# Designing a minibinder against the UPF0178 protein Bcep1808_1605

A methionine, flexible and nonpolar, sits beside a second one on an otherwise largely polar helix of our target, the UPF0178 protein Bcep1808_1605 from Burkholderia vietnamiensis.

Target sequence: MQIFVDADACPAVIKDMLFRVARRTGICVTLVANQFLRTPPSPHIKALQVPAGFDEADARIVELAQPGDLVVTADIPLAAALLDKGAHPLDPRGNWFSRENIDERLSTRAMMEQLRSAGIDTGGPAPFSARDANAFASQLDRFVARHGKP

Starting design, a helical minibinder of 93 residues: SREEAINEETAEEFLRGFSPEEREIFRRIWRELRENPEAARSLIAEVRARGADKVADIAEKYFEEYKRKGSIRFLLPLAIIFALFRINVVLPQ

Modelled complex:
């Protein structure tokens, strides 16, 4: 099992947690982005730069991911494709994507967009918080404990 | 229930920015709609009476979907809409 990260939208604190997991367990973590990313020196931590283009990182992650892999992303269409491959998409706030919730998550985003266009102040996405980081850490630790063989 | 757990999970992004008081407004509306979905009619009328016709139209669309499909999952968008409207109207600035 290995971990892929949609790194263009991943908070730094989440990346740091993943780096600590890689060093502690030997599980390979690959950051995928269209920009160069500096990573800590480790045989288990890699950065993969893809060409500019919003879909390029998504396509590469779908190509590389295998059944049982963990993928950190907030992108719902990417998560749907990963579920089809038997991978486990987890958003940076600690919420799993699943077959059962994917349609509801898409519908909720569409509704919020409609409300904003109708003049309701939705505030946009909530700022990333310590509660979010703690929720992600909890889910990551549980997943690694259950599935975490290099 | 599992449907309720999925609904709350998918709404959590929205609710993270709410104060405890604002979350309570959402919980009361969510409970009211689950126990009496027809309460949506008076809530939509209230939104429309305050001049928010586009918001009322959006809420009406989700209420019609609930009536057609019968799943409580379609009441969650209504609860969010009504909570946002009440937060913007009734809580002190």
């Amino acid at each position: 099992m290995q971990i892929f990260v949609d790194a263009d939208a991943c908070p730094a604190v989440i990346k740091d947690m993943l780096f600590r997991v890689a060093r502690r367990t030997g599980i390979c973590v690959t950051l995928v982005a269209n920009q160069f990313l500096r990573t800590p020196p480790s045989p288990h931590i890699k950065a993969l730069q893809v060409p500019a283009g919003f879909d390029e990182a998504d396509a590469r992650i779908v190509e590389l991911a295998q059944p049982g892999d963990l993928v950190v992303t907030a992108d719902i269409p990417l998560a749907a494709a990963l579920l089809d491959k038997g991978a486990h998409p987890l958003d940076p706030r600690g919420n799993w994507f699943s077959r059962e919730n994917i349609d509801e998550r898409l519908s909720t985003r569409a509704m919020m967009e409609q409300l904003r266009s109708a003049g309701i102040d939705t505030g946009g996405p909530a700022p990333f918080s310590a509660r979010d980081a703690n929720a992600f850490a909890s889910q990551l630790d549980r997943f690694v404990a259950r599935h975490g063989k290099p | 229930s599992r449907e309720e757990a999925i609904n709350e999970e998918t709404a959590e992004e929205f609710l993270r920015g709410f104060s405890p008081e604002e979350r309570e407004i959402f919980r009361r509306i969510w409970r009211e709609l689950r126990e009496n979905p027809e309460a949506a009619r008076s809530l939509i009328a209230e939104v429309r009476a305050r001049g928010a016709d586009k918001v009322a139209d959006i809420a009406e669309k989700y209420f019609e979907e609930y009536k057609r499909k019968g799943s409580i999952r379609f009441l969650l968008p209504l609860a969010i809409i009504f909570a946002l409207f009440r937060i913007n109207v009734v809580l002190p600035q």

All structures and binding outcomes here are computational estimates, and none has been measured. Each candidate is compared with the parent sequence, the best design so far. Edits always refer to the binder, which begins with no reliable placement on the target.

## E13Q, R73H and P77F

With E13Q, R73H and P77F, computed binding stays equally poor. The edits remove charge from binder helices 1 and 5 and replace a helix 5 proline with an aromatic residue. Neither design docks convincingly, so there are no contacts to interpret, and the parent sequence stays.

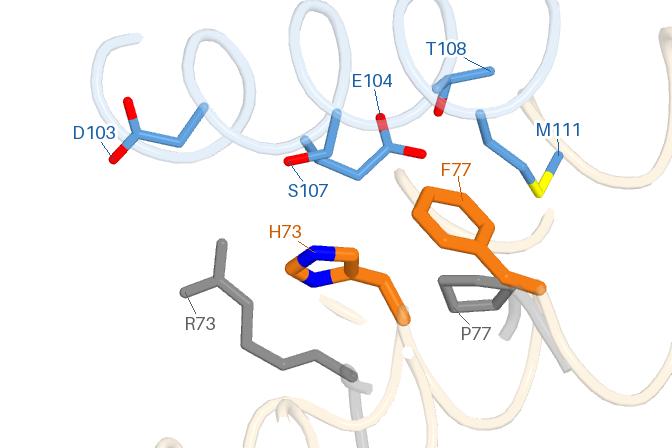
P77F and R73H near target Glu104, Ser107 and Met111, with old side chains gray, new ones orange and target residues blue. Dashes in these pictures mark polar contacts in a single prediction; some don't hold up in repeat predictions, and the text doesn't count them.

## E9W, I58H and R73E

The candidate carrying E9W, I58H and R73E is just as poor a predicted binder. A large ring on helix 1, a more polar residue on helix 4 and a charge reversal on helix 5 leave the placement unresolved. None is kept.

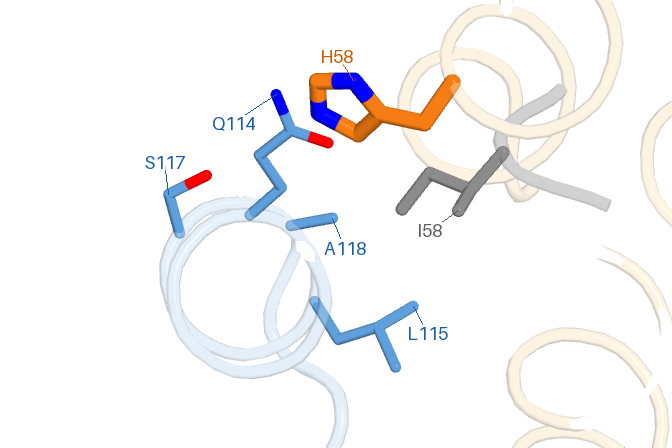
I58H beside target Gln114, Leu115 and Ala118.

## R2H, E13Y and Y62I

R2H, E13Y and Y62I make no difference to computed binding. Helix 1 trades charges for rings while helix 4 loses a ring, but no dependable pose emerges, and we keep the starting design.

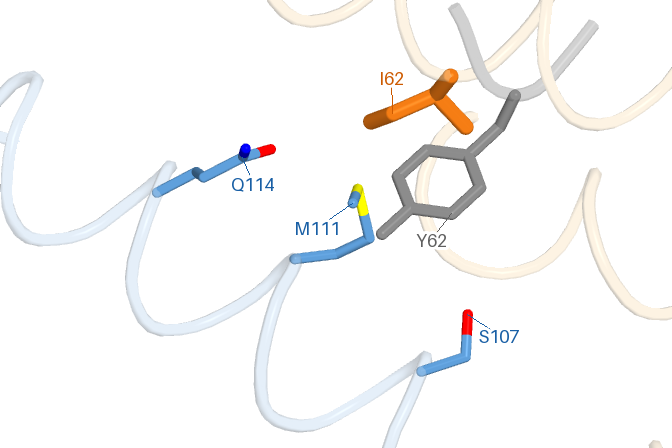
Y62I with target Ser107, Met111 and Gln114.

## E9H, T10W and Y62G

Computed binding is again unchanged with E9H, T10W and Y62G. Adding bulk to helix 1 and removing a side chain from helix 4 yields no trustworthy interface, so these edits are dropped.

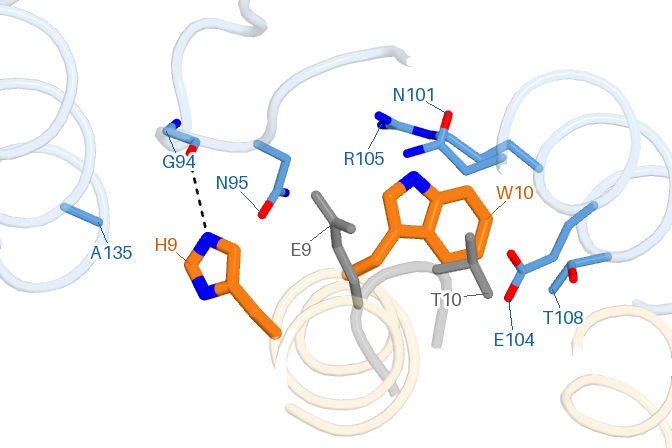
T10W and E9H near target Asn101, Glu104 and Arg105.

## I6K, E13Q and K54L

Combining I6K, E13Q and K54L gives an equally poor predicted binder. Helix 1 becomes more positive and helix 4 more hydrophobic, yet docking remains uncertain. The parent sequence stands.

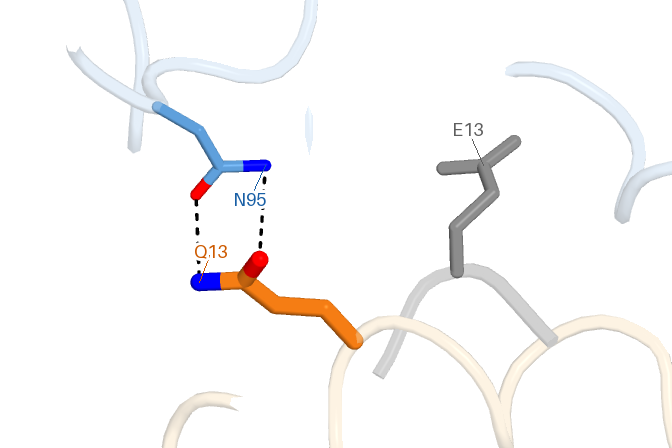
E13Q near target Asn95, with the old binder overlaid on the new pose.

## I6L, G17S and R86E

With I6L, G17S and R86E, computed binding goes up, and a credible pose appears. On binder helix 1, Leu6 grazes target Glu100 and Asn101, and Ser17 brushes target Ala126. Binder Glu86, on helix 5, has no consistent partner. Such light contacts do not explain the gain, and no edit can be singled out. All three are carried forward.

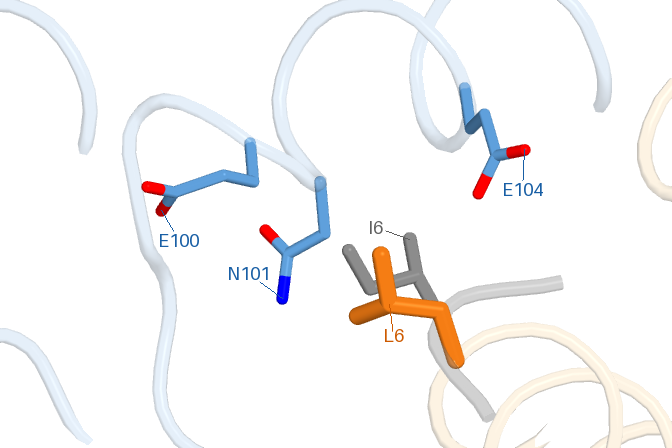
I6L beside target Glu100, Asn101 and Glu104.

## K61Q, P77W and V89I

K61Q, P77W and V89I make a poorer predicted binder. In the parent sequence, Lys61, Pro77 and Val89 lightly touch target Gln114, Met111 and Ile120, respectively. After the edits, the pose is no longer reliable. Tryptophan may be hard to accommodate near Met111, though either companion edit could be responsible. The set is discarded.

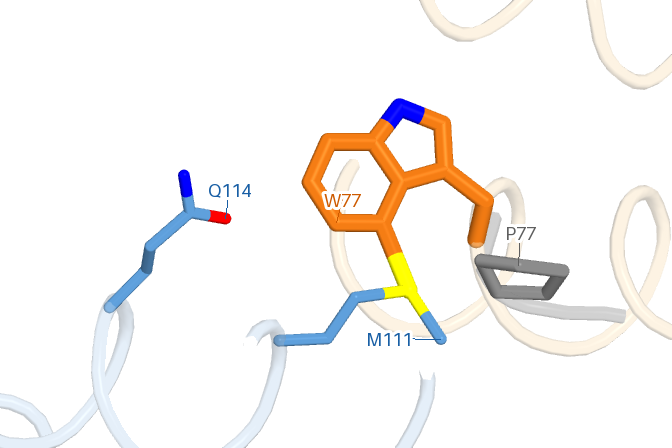
P77W near target Met111 and Gln114.

## R2E, K61Q and L84R

Computed binding goes down with R2E, K61Q and L84R, and the placement becomes uncertain. In the parent sequence, Arg2 has no stable contact and Lys61 only skims target Gln114, but Leu84 rests against target Met112 and Thr122. Putting a charge into that largely nonpolar contact is a plausible cause, although K61Q also appears in the previous loss. We keep the parent sequence.

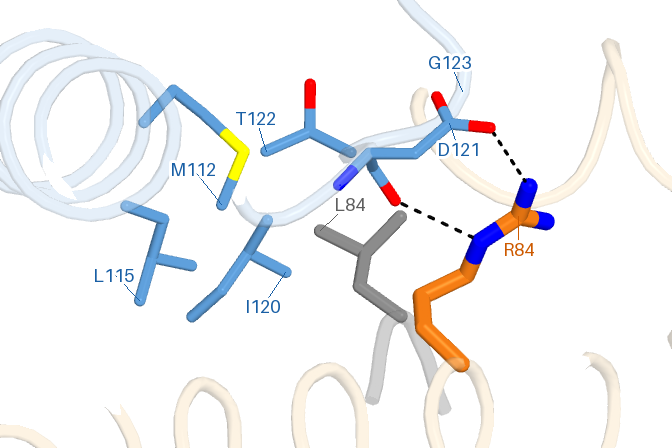
L84R among target Met112, Leu115, Ile120 and Thr122.

## R16H, Y62H and F85Y

The candidate with R16H, Y62H and F85Y is a poorer predicted binder and has no dependable pose. In the parent sequence, Arg16 forms a salt bridge with target Asp132, despite lying near the target's positive Arg93 and Arg131. Binder Tyr62 lies against target Met111, and binder Phe85 grazes target Ile120. Histidine, smaller and mostly neutral, may replace neither the bridge nor the tyrosine's packing. The candidate is set aside.

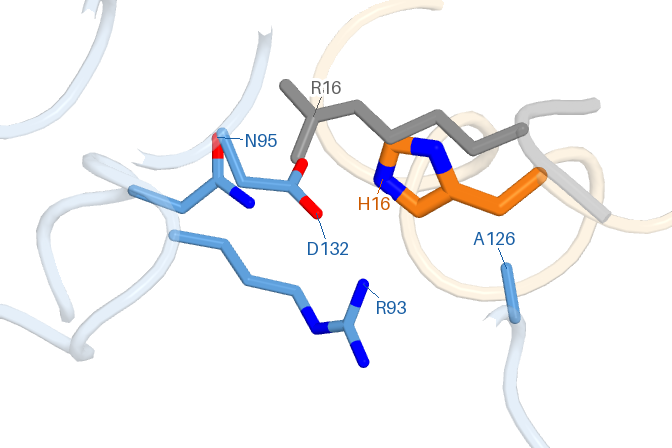
R16H with target Arg93, Ala126 and Asp132.

## L6I, L15A and P92N

L6I, L15A and P92N leave computed binding about level, although the pose becomes uncertain. In the parent sequence, Leu6 only brushes target Glu100 and Asn101, while Leu15 and the loop residue Pro92 make no lasting contact. There may be little to lose at these positions. The edits are not kept.

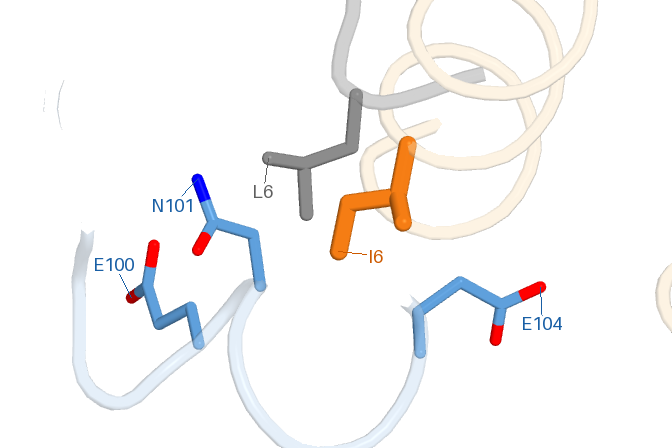
L6I beside target Glu100, Asn101 and Glu104.

## E9H, E13Y and I58N

After E9H, E13Y and I58N, computed binding goes down and reliable docking is lost. In the parent sequence, Glu9 skims target Asn95 and Trp96. Binder Glu13, though near the target's negative Asp91, hydrogen-bonds to its Asn95 and pairs with its Arg105. Binder Ile58 nestles against target Gln114 and Leu115. Removing the acids or making this hydrophobic contact polar could each be costly. The parent sequence remains.

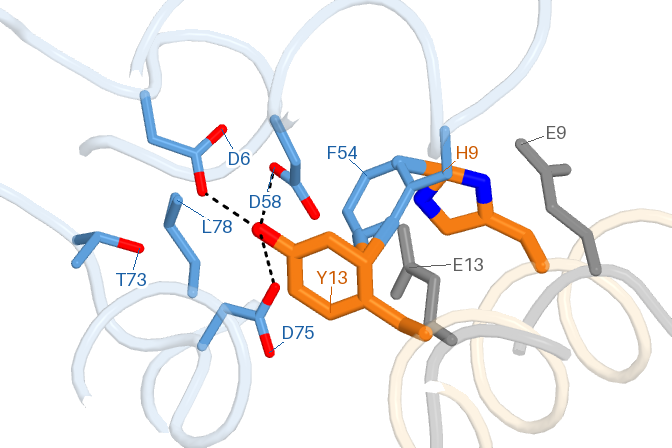
E13Y and E9H with target Phe54, Asp58 and Asp75, the old binder overlaid on the new pose.

## N7D, R34A and P77Y

N7D, R34A and P77Y give about the same computed binding. Binder residue 7 goes from grazing target Glu104 to hydrogen-bonding with Glu104 and Arg105, including a salt bridge to the latter. Where binder Pro77 only brushes target Met111, Tyr77 lies against Ser107, Thr108 and Met111 and hydrogen-bonds to Thr108 and the Glu104 backbone. Binder residue 34 stays out of the interface.

The pose shifts, however. Binder Glu9 gains a salt bridge to target Arg105, while binder Glu12 and Glu13 lose their links to target Arg131 and Asn95. Gains and losses may cancel, and the edits are not adopted.

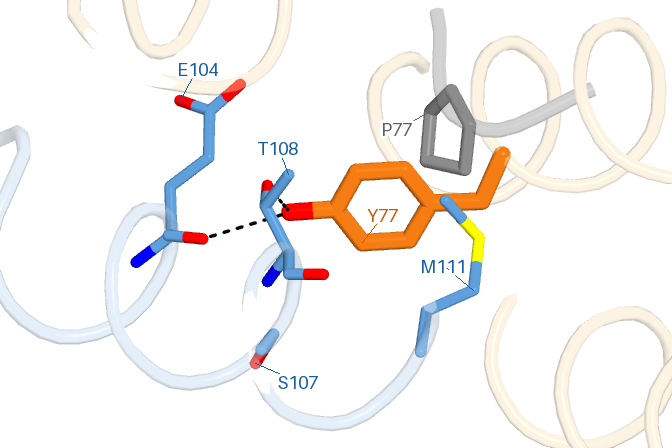
P77Y with target Glu104, Ser107, Thr108 and Met111.

## N7T, I72P and P77K

N7T, I72P and P77K produce a far better predicted binder. Binder Lys77 replaces proline's faint contact with a salt bridge to target Glu104, a hydrogen bond to Ser107 and packing against Ser107 and Met111. Lysine seems suited here because its hydrocarbon stem can lie on methionine while its charged tip reaches the acid, a pairing unavailable to phenylalanine, tryptophan or tyrosine.

Binder Thr7 and Pro72 make no steady contact, but may contribute indirectly. Elsewhere, binder Arg2 gains a salt bridge to target Glu100, binder Glu9 hydrogen-bonds to target Asn101, and binder Glu12 loses its bridge to target Arg131. All three edits enter the parent sequence.

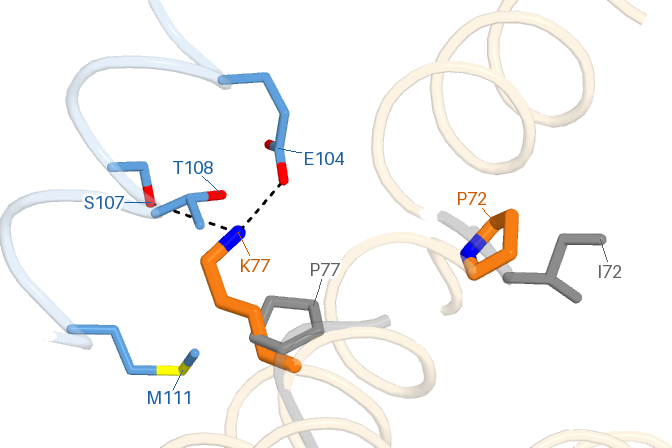
P77K and I72P with target Glu104, Ser107, Thr108 and Met111.

## F18K, A39L and F85Y

Computed binding goes up with F18K, A39L and F85Y. In a binder loop, Lys18 hydrogen-bonds to the backbone of target Thr122, whereas Phe18 has no stable partner. Binder residue 39 remains outside the interface, and Tyr85 grazes target Ile120 as phenylalanine does.

Binder Leu84 and Asn88 gain packing against target Thr122 and Ile120, although binder Glu13 loses its bridge to target Arg105. A closer fit to this target loop may explain the gain. The edits are kept together.

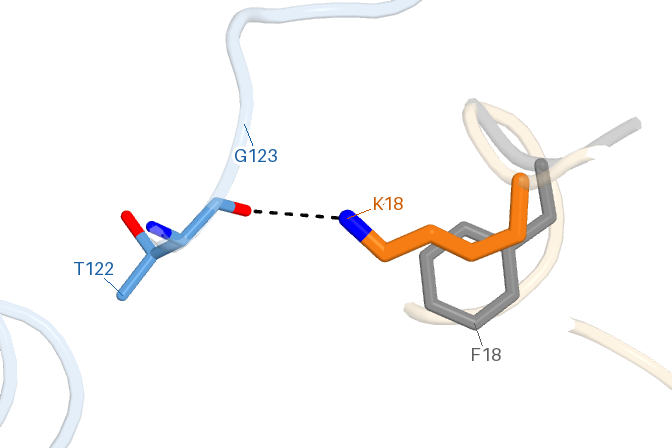
F18K near target Thr122 and Gly123.

## V55L, R73N and I80W

V55L, R73N and I80W make a far poorer predicted binder. Yet each binder position keeps its target partners: 55 meets Ile120, 80 meets Met111 and Met112, and 73 even adds a hydrogen bond to Glu104. Farther away, binder Glu9 loses its hydrogen bond to target Asn101, and binder Arg16 its bridge to target Asp132. Larger side chains may disturb the overall fit, and losing a positive charge near Glu104 may also matter. The edits are dropped.

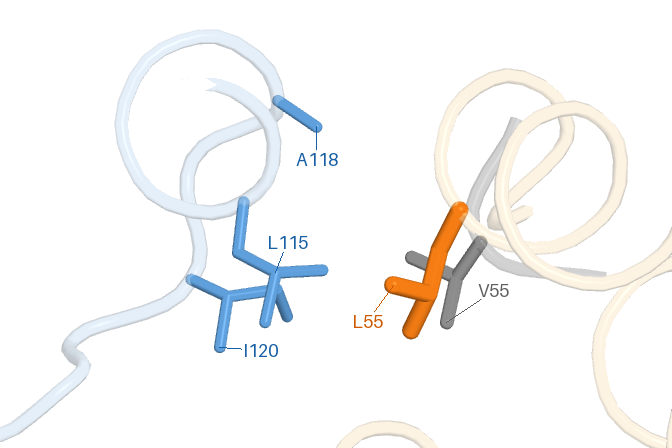
V55L beside target Leu115, Ala118 and Ile120.

## The resulting design

The best design carries I6L, N7T, G17S, F18K, A39L, I72P, P77K, F85Y and R86E. It is a far better predicted binder than the start, with a moderately confident interface.

Final sequence: SREEALTEETAEEFLRSKSPEEREIFRRIWRELRENPELARSLIAEVRARGADKVADIAEKYFEEYKRKGSPRFLLKLAIIFALYEINVVLPQ

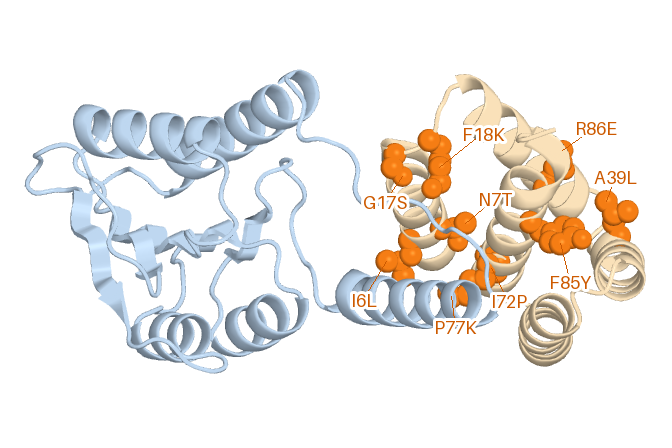
The whole final complex, with the target pale blue, the binder pale orange and side chains that differ from the start as orange spheres.

## What this target wants from a binder

The predictions favor a nonpolar center, with binder Ile58, Tyr62, Ile80, Ile81 and Leu84 covering target Met111, Met112 and Leu115, and binder Val55 against target Ile120.

Around it, they favor complementary charges: binder Lys77 and Arg73 at target Glu104, and binder Arg2, Glu9 and Arg16 at target Glu100, Arg105 and Asp132, respectively. Hydrogen-bond donors, here binder Lys18 and Asn88, suit the target backbone at Thr122 and Asp121.

Because the edits come in groups, the cautions are inferences. The predictions discourage polar or charged replacements at binder positions 58 and 84, histidine at 16 and 62, and extra bulk at 55 and 80. At 77, they favor a flexible, positive side chain over an aromatic ring.